# Shaping an antibody interface against UPF0102 protein HKN18_11740

The surface covered by this antibody Fv centred on an acidic stretch of helix and the loop after it, which offered hydrophobic side chains and exposed backbone. It belonged to the target, UPF0102 protein HKN18_11740 from Paracoccaceae.

Target sequence: MTGLANYHNGLAAEDAVELHYKRAGIEIFEERWRGAGGEIDLIGRDSDGLVFVEVKRSKTFARAAESLSRRQLSRIMLSAEDYVERMFPGQLVNMRIDLAMVDTSGQIKVLQNISIL

Starting binder: VH: EVQLVQSGAEVKKPGASVKVSCKASGYTKTISTIHWVRQAPGQGLEWIGYIITDDGTPTYARKFQGRVTMTADTSTSTVYMELSSLRSEDTAVYYCARFVRMSSDKKAYWGQGTLVTVSS VL: DVQVTQSPSSLSASVGDRVTITCRSSQSLLEFYGLSLLSWYLHKPGKAPQLLIYEATSRYSGVPDRFSGSGSGTDFTLTISSLQPEDFATYYCQQAGGGGSTFGQGTKVEIK

In silico complex, binder last:
């Protein structure tokens, strides 16, 4: 019964990450948004600009970080650009892409601004 | 490096149409969105609209709705802006622009401009 | 529609002067996701517009430190701390919100 449990754990991870961001003063206003590069798990803002969040769950943070490929990062970046074009045409805006990692104990670690890697 | 190269100057009579092209060249995988802006003599900058090249969906400023048509030809990396029912006040330099907002490399690319003159 | 109005419409200045230009939005830009999405451009005849400032305060790549933007919500300022010969131009603010965009009327900065 691991497939159904993994599905539910994935939804719980996104909810936990959203709460983690809210407690850090970052408002999340889009969930599972589909753009030209595919789905973005969470979109929010802080006082400086937009935050696009990829949520990864794994047994450890190291395994979660390893699961994010350069191809997946490029797709997330394409969808983030698509979002901004539709919402803020003709404007540059400060934006970052974060990796939020959730381990099996439910602990959360965030790597901020991963698009510069 | 992306470059936007526009078609040459045009002279038109009132009531005609004009079609200005904007071709992307240099480093780019696709043209995603192209904006159009104009400046009439003695006037400020004026946003006309944009087109999303992936699906050909345009958005027009209210002032130009009904007179402007934007299209894209992805095979040539070229976007077109057509303005119909030309009037003398449509005399302007027309610019295309693209904005890239990646977190490490934010860029605004502008075409060189196309002068459109509407005169009897 | 959100409109932006610039002041002054023109000014005369000398090299080395401090110049300030204001832009006022008819509606708070913070109503659009809490972000002040206002850009400042420099425009010279025969040249494409040149982006100076985005998101009200962020300097575009390659723009000299003498250019700074400030403000939030409805009232915005572009400051040139020490005017240089290449800065004589027309300056525009631009807003985007609600899926559209508008420019201010422009401010012409002329040599005294």
């Amino acid at each position: 019964m691991t497939g159904l449990a993994n599905y539910h754990n994935g939804l719980a991870a996104e909810d936990a990450v959203e709460l983690h961001y809210k407690r850090a003063g970052i408002e999340i206003f889009e969930e599972r948004w589909r753009g030209a590069g595919g789905e973005i798990d969470l979109i929010g803002r802080d006082s400086d600009g937009l935050v696009f969040v990829e949520v990864k769950r794994s047994k450890t943070f190291a395994r979660a970080a390893e699961s994010l490929s350069r191809r997946q990062l490029s797709r997330i970046m394409l969808s983030a650009e698509d979002y901004v074009e539709r919402m803020f045409p003709g404007q540059l805006v400060n934006m970052r892409i974060d990796l939020a990692m959730v381990d099996t104990s439910g602990q959360i670690k965030v790597l901020q601004n991963i698009s510069i890697l | 490096e992306v470059q936007l190269v526009q078609s040459g100057a045009e002279v038109k009579k009132p009531g005609a149409s004009v079609k200005v092209s904007c071709k992307a060249s240099g480093y780019t995988k696709t043209i995603s969105t192209i904006h159009w802006v104009r400046q009439a003599p003695g006037q400020g900058l004026e946003w006309i609209g944009y087109i999303i090249t992936d699906d050909g969906t345009p958005t027009y400023a209210r002032k130009f709705q009904g007179r402007v048509t934007m299209t894209a030809d992805t095979s040539t990396s070229t976007v077109y802006m057509e303005l119909s029912s030309l009037r003398s006040e449509d005399t302007a330099v027309y610019y295309c622009a693209r904005f890239v907002r990646m977190s490490s490399d934010k860029k605004a690319y502008w075409g060189q401009g196309t002068l459109v003159t509407v005169s009897s | 529609d959100v409109q932006v109005t610039q002041s002054p419409s023109s000014l005369s200045a000398s090299v080395g002067d401090r110049v300030t230009i204001t832009c006022r939005s008819s509606q708070s830009l913070l109503e659009f996701y809490g972000l002040s999405l206002l850009s400042w451009y420099l425009h010279k005849p025969g040249k494409a517009p040149q982006l100076l400032i985005y998101e009200a305060t962020s300097r575009y790549s390659g723009v000299p430190d003498r250019f700074s933007g400030s403000g939030s919500g409805t009232d915005f300022t572009l400051t040139i701390s020490s005017l240089q010969p290449e800065d004589f131009a027309t300056y525009y603010c631009q807003q985007a919100g609600g899926g559209g965009s508008t420019f201010g009327q422009g401010t012409k900065v002329e040599i005294k």

All structures and effects on binding were computed, and none was tested experimentally. Numbering runs sequentially along each chain, rather than by an antibody scheme. Binder residues are marked heavy-chain or light-chain; all others are the target's. Each step began from the incumbent, the best design so far.

## Step 1: Heavy-chain R101L

Heavy-chain R101L brought a large predicted regression from the starting design. The arginine, in CDR-H3, had formed salt bridges with target Glu81 and Glu85 and a hydrogen bond to the Gln91 backbone. Leucine kept only the packing against Val84 and Leu92, suggesting that hydrophobic contact could not substitute for charge pairing.

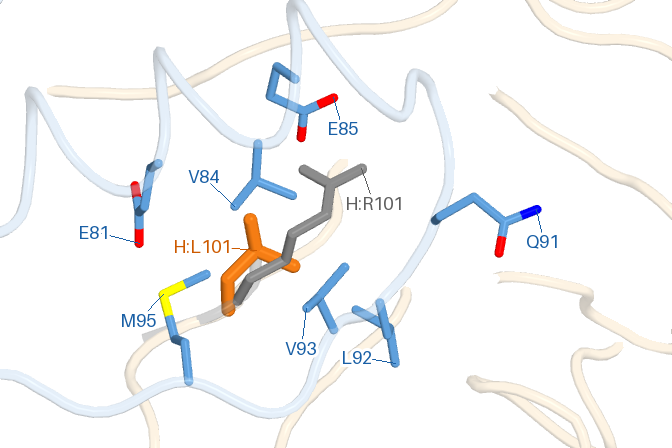
Heavy-chain R101L, with the old side chain gray, the new one orange and target residues, including Glu81 and Glu85, blue. Each close-up shows one of several predicted models, with close polar atoms joined by dashes; the discussion ignores those that don't recur across predictions.

## Step 2: Heavy-chain F99T and light-chain G99I

Bearing heavy-chain F99T and light-chain G99I, the binder was predicted to bind much less strongly. In CDR-H3, threonine lost the phenylalanine's packing against target Gly90 and Leu92. In CDR-L3, glycine had grazed Pro89, and isoleucine found no stable partner. Either replacement could have been responsible.

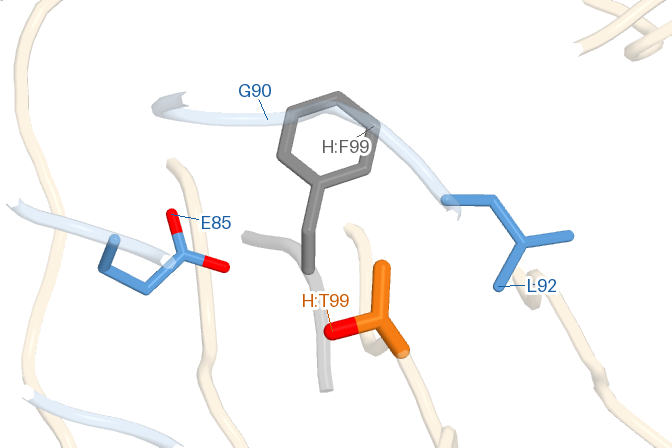
Heavy-chain F99T beside target Glu85, Gly90 and Leu92.

## Step 3: Heavy-chain R101A and light-chain S58R

With heavy-chain R101A and light-chain S58R, the complex was expected to form less readily. Alanine gave up both salt bridges. The new CDR-L2 arginine traded serine's hydrogen bond to target Asn94 for packing there and a bond to the Asp48 backbone, apparently without making up the loss.

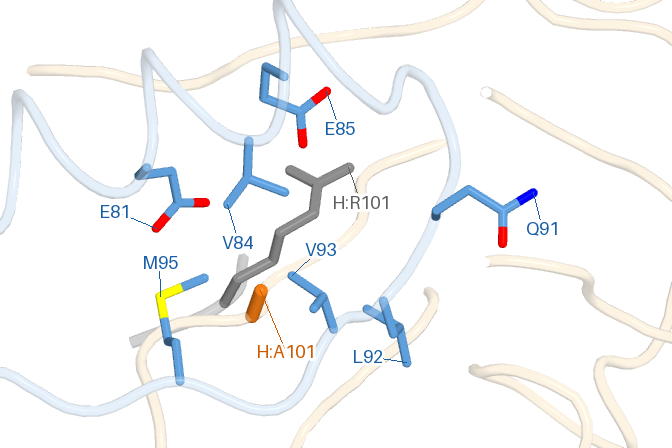
Heavy-chain R101A near target Glu81, Glu85 and Leu92.

## Step 4: Light-chain G34R

Light-chain G34R made essentially no predicted difference. Where the CDR-L1 glycine had brushed target Arg45, arginine packed against it, bonded to it through its own backbone and formed a salt bridge with Glu27. The cost of desolvating and ordering a long side chain may have cancelled these gains. The starting design remained the incumbent.

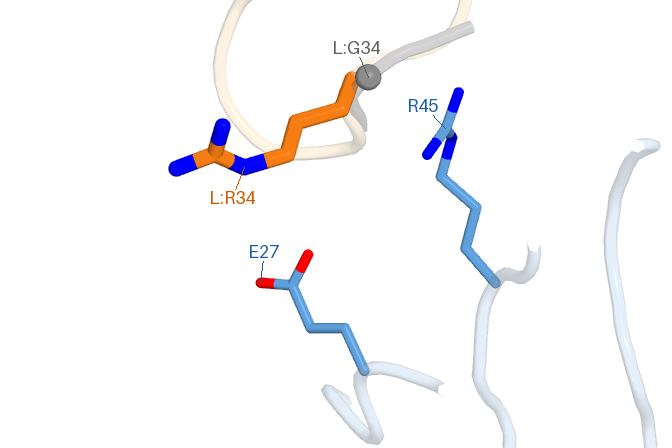
Light-chain G34R with target Glu27 and Arg45.

## Step 5: Heavy-chain F99E and light-chain Y33L

Carrying heavy-chain F99E and light-chain Y33L, the binder had far weaker predicted binding. The phenylalanine had covered target Gly90 and Leu92, and the CDR-L1 tyrosine had lain against Phe29 and Phe88. The variant could not be placed reliably, so blaming the two lost rings or the new charge remained conjecture.

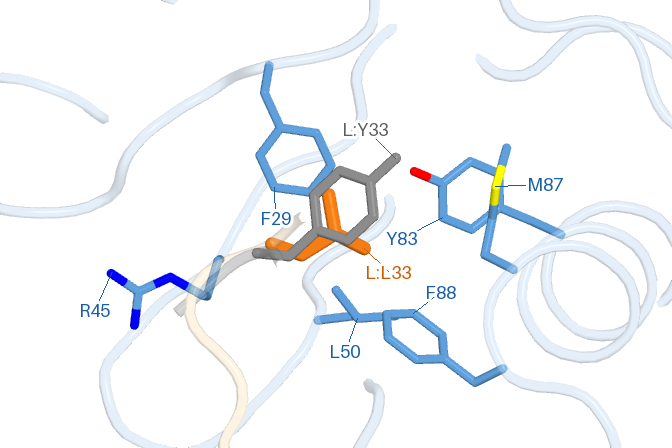
Light-chain Y33L near target Phe29, Arg45 and Phe88.

## Step 6: Heavy-chain Y50I

After heavy-chain Y50I, the complex was predicted to form more readily. The CDR-H2 tyrosine had rested on target Pro89, which isoleucine only skimmed. Elsewhere, heavy-chain His35 shifted its packing from Gly90 to Glu85, heavy-chain Asp54 reached Ala36, and light-chain Glu55 met Val93, although some hydrogen bonds disappeared. The smaller side chain perhaps let the interface settle differently. This design became the incumbent.

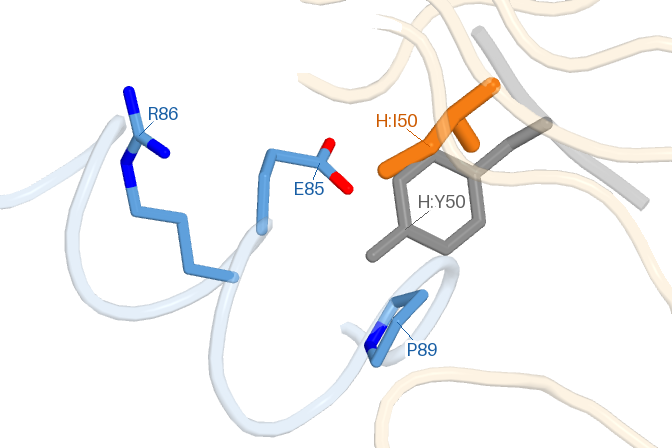
Heavy-chain Y50I beside target Glu85, Arg86 and Pro89.

## Step 7: Heavy-chain R101H and light-chain G34Q

Heavy-chain R101H with light-chain G34Q was a predicted regression from the new incumbent. Histidine preserved the packing and hydrogen-bonded to target Glu85, but this usually neutral residue made neither salt bridge. The glutamine, like the glycine before it, made only glancing contact around Arg45.

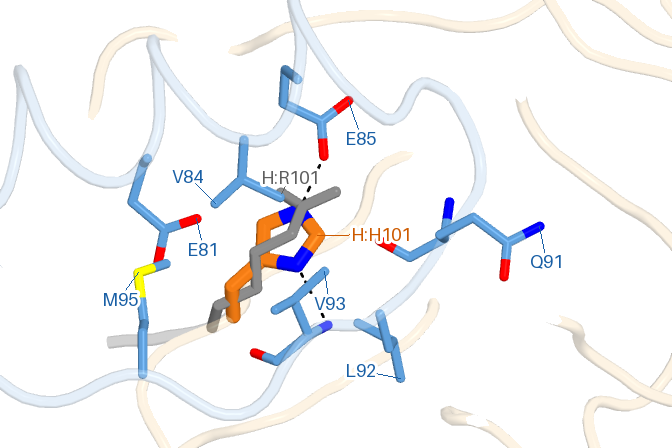
Heavy-chain R101H among target Glu81, Glu85 and Val93.

## Step 8: Heavy-chain I52W and K106V

Bearing heavy-chain I52W and K106V, the binder was expected to hold the target far less strongly. The CDR-H2 isoleucine had contacted target Arg86, while the CDR-H3 lysine had stretched along Leu92, Val93 and Asn94. Tryptophan's bulk or valine's short reach might have mattered, but no dependable arrangement emerged to show which.

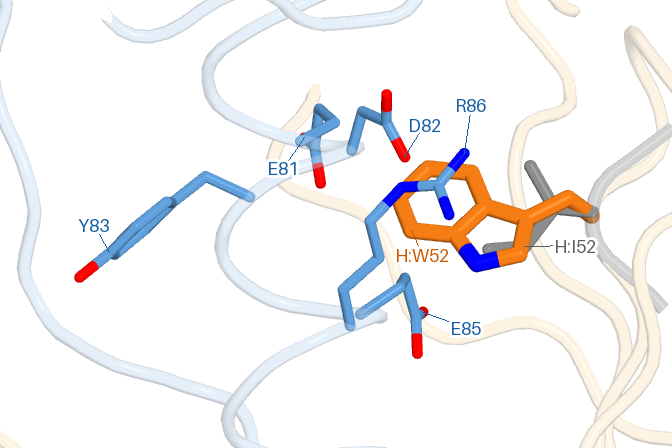
Heavy-chain I52W laid onto the incumbent's pose, near target Asp82, Glu85 and Arg86.

## Step 9: Heavy-chain H35S

With heavy-chain H35S, the modelled complex formed much less readily. The CDR-H1 histidine had hydrogen-bonded to target Glu85 and packed against it and Pro89. Serine, probably too short to span that gap, merely grazed Gly90, and neighbouring contacts with Glu85 and Arg86 also vanished.

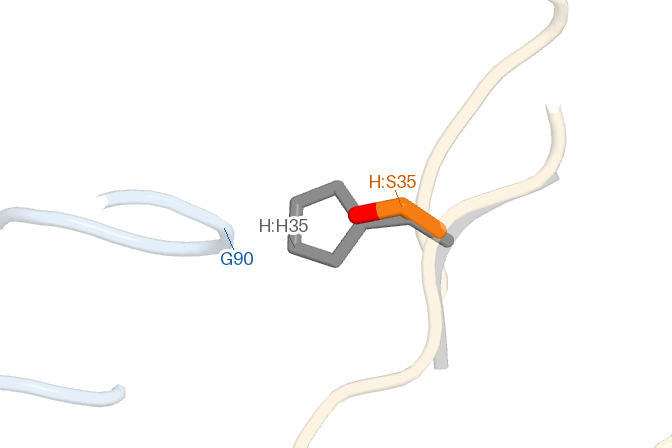
Heavy-chain H35S near target Gly90, with the old binder laid onto the new pose.

## Step 10: Light-chain S101T

Light-chain S101T produced a large predicted setback. In CDR-L3, threonine pressed against target Pro89, which serine had scarcely reached. Meanwhile the heavy chain lost packing against Arg86, Ala36 and Glu81. One added methyl group may have nudged the binder away from more useful contacts.

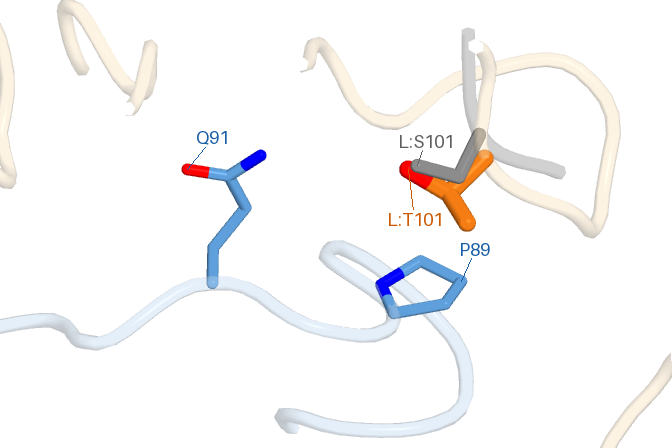
Light-chain S101T beside target Pro89 and Gln91.

## Step 11: Heavy-chain V100R and light-chain S39Y

Carrying heavy-chain V100R and light-chain S39Y, the binder had far lower predicted affinity. The CDR-H3 valine had lightly touched target Glu81 and Leu92, and the CDR-L1 serine had hydrogen-bonded to Gln91. Both replacements added bulk, making crowding plausible, but the variant's placement was too uncertain to confirm it.

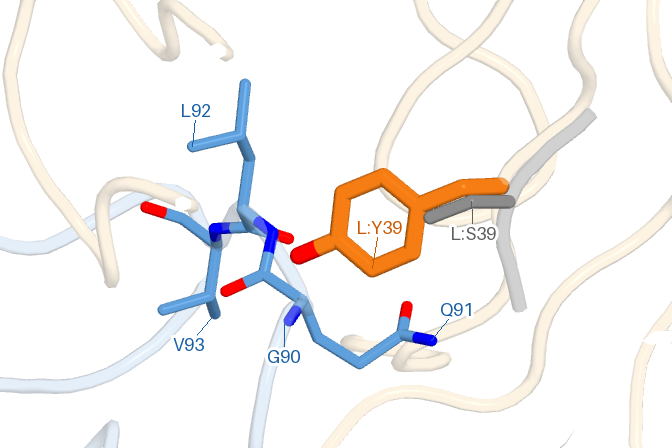
Light-chain S39Y laid onto the incumbent's pose, near target Gln91 and Leu92.

## Step 12: Heavy-chain R101N

After heavy-chain R101N, the complex was expected to form less readily. Asparagine bonded to the backbone of target Gln91 and Val93 but lacked the salt bridges, and heavy-chain His35 lost its hold on Glu85. Polarity alone seemed insufficient here.

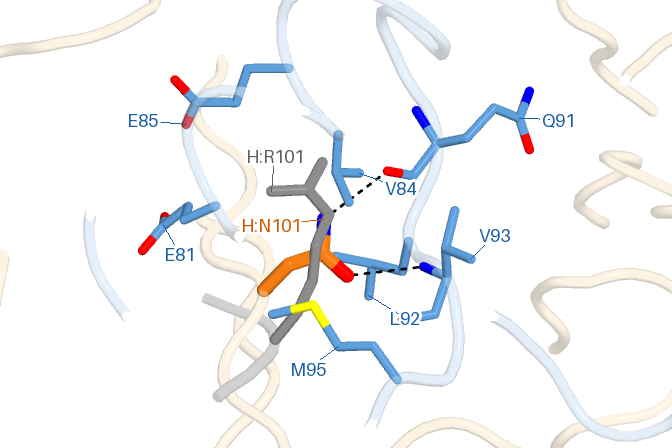
Heavy-chain R101N among target Glu81, Glu85, Gln91 and Val93.

## Step 13: Heavy-chain I52Y and light-chain Y54T

Heavy-chain I52Y with light-chain Y54T left predicted binding about level with the incumbent. The new tyrosine retained contact with target Arg86, packed against Glu85 and bonded to its backbone. The framework threonine still touched Leu92 but lost the old tyrosine's hydrogen bond to Asn94, whose other contacts also thinned. Gain and loss may have balanced, and the pair was not kept.

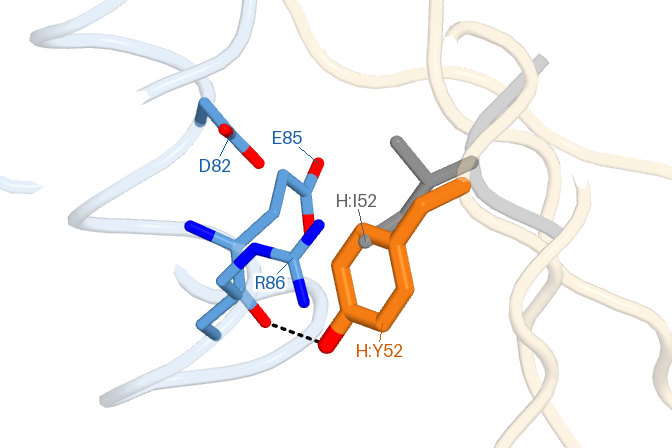
Heavy-chain I52Y beside target Asp82, Glu85 and Arg86.

## Step 14: Light-chain L37H

Bearing light-chain L37H, the binder was predicted to bind less strongly. The CDR-L1 leucine had nestled against target Phe88, Gln91 and Val93. Histidine lost Val93, suggesting that a polar ring suited this largely hydrophobic patch less well.

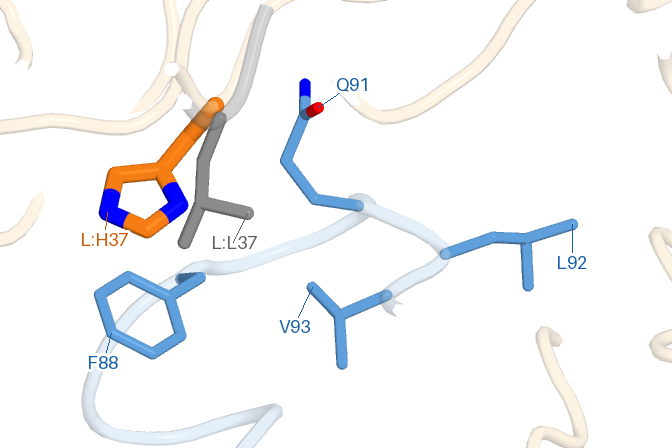
Light-chain L37H among target Phe88, Gln91 and Val93.

## Step 15: Heavy-chain R101Q and light-chain L37N

With heavy-chain R101Q and light-chain L37N, the modelled complex formed less readily. Glutamine retained much of arginine's packing without its salt bridges, while asparagine kept only target Phe88 among leucine's partners. Both losses echoed earlier steps, though their shares could not be separated.

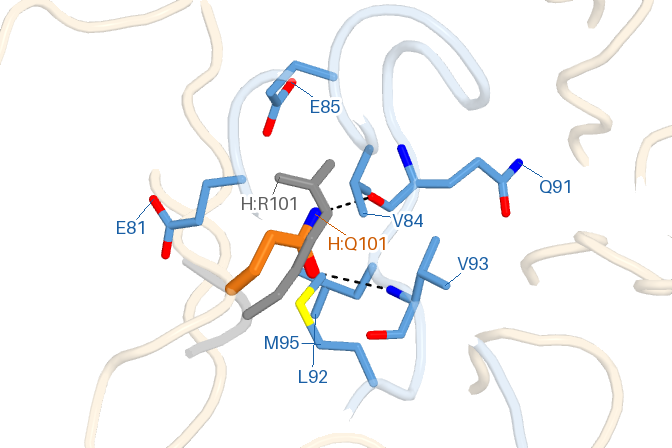
Heavy-chain R101Q near target Glu81, Glu85 and Met95.

## Step 16: Heavy-chain I52Y and light-chain Q94S

Heavy-chain I52Y with light-chain Q94S gave a predicted improvement on the incumbent. Tyrosine again added packing against target Glu85 and a bond to its backbone. In CDR-L3, serine preserved glutamine's bond to Gln91, made through the binder's backbone. Heavy-chain Asp54 gained a salt bridge with Arg86, though it also approached the like-charged Asp82. A closer fit to the helix may have helped, but neither replacement was tested alone. Both were kept.

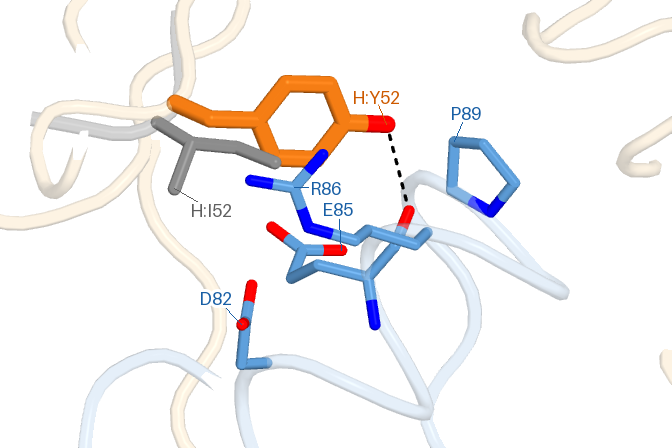
Heavy-chain I52Y with target Asp82, Glu85, Arg86 and Pro89.

## What the target wanted from a binder

The best design combined heavy-chain Y50I and I52Y with light-chain Q94S. Its interface was confidently modelled, and its predicted binding was far better than at the start.

Final binder: VH: EVQLVQSGAEVKKPGASVKVSCKASGYTKTISTIHWVRQAPGQGLEWIGIIYTDDGTPTYARKFQGRVTMTADTSTSTVYMELSSLRSEDTAVYYCARFVRMSSDKKAYWGQGTLVTVSS VL: DVQVTQSPSSLSASVGDRVTITCRSSQSLLEFYGLSLLSWYLHKPGKAPQLLIYEATSRYSGVPDRFSGSGSGTDFTLTISSLQPEDFATYYCSQAGGGGSTFGQGTKVEIK

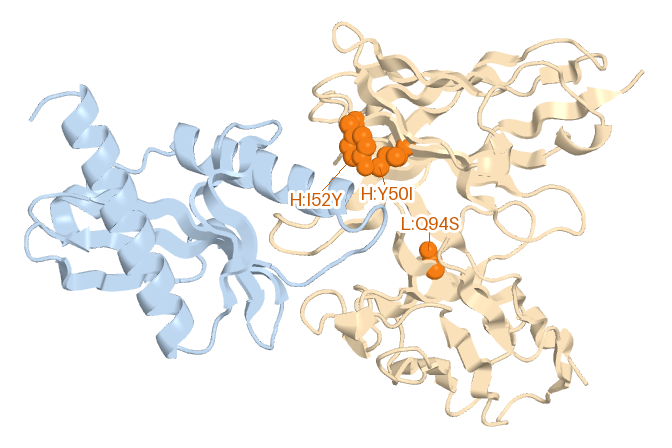
The whole final complex, with the target pale blue, the binder pale orange and side chains that differ from the start as orange spheres.

Along the helix, the predictions favored a long, positive side chain facing target Glu81 and Glu85: every variant lacking heavy-chain Arg101 fell behind. They also favored heavy-chain His35 as a hydrogen-bond partner for Glu85, and isoleucine over tyrosine at heavy-chain position 50. Heavy-chain Tyr52 was favored in combination with light-chain Ser94.

Along the loop, they favored hydrophobic light-chain Leu37 against Phe88 and Val93, and small light-chain Ser101 beside Pro89. Paired replacements gave less certain support for keeping aromatic heavy-chain Phe99 and light-chain Tyr33, long heavy-chain Lys106 and small light-chain Ser39.

The changes to avoid, on these predictions, were removing the charge opposite the glutamates, putting polar groups against the Phe88–Val93 patch and adding bulk beside Pro89.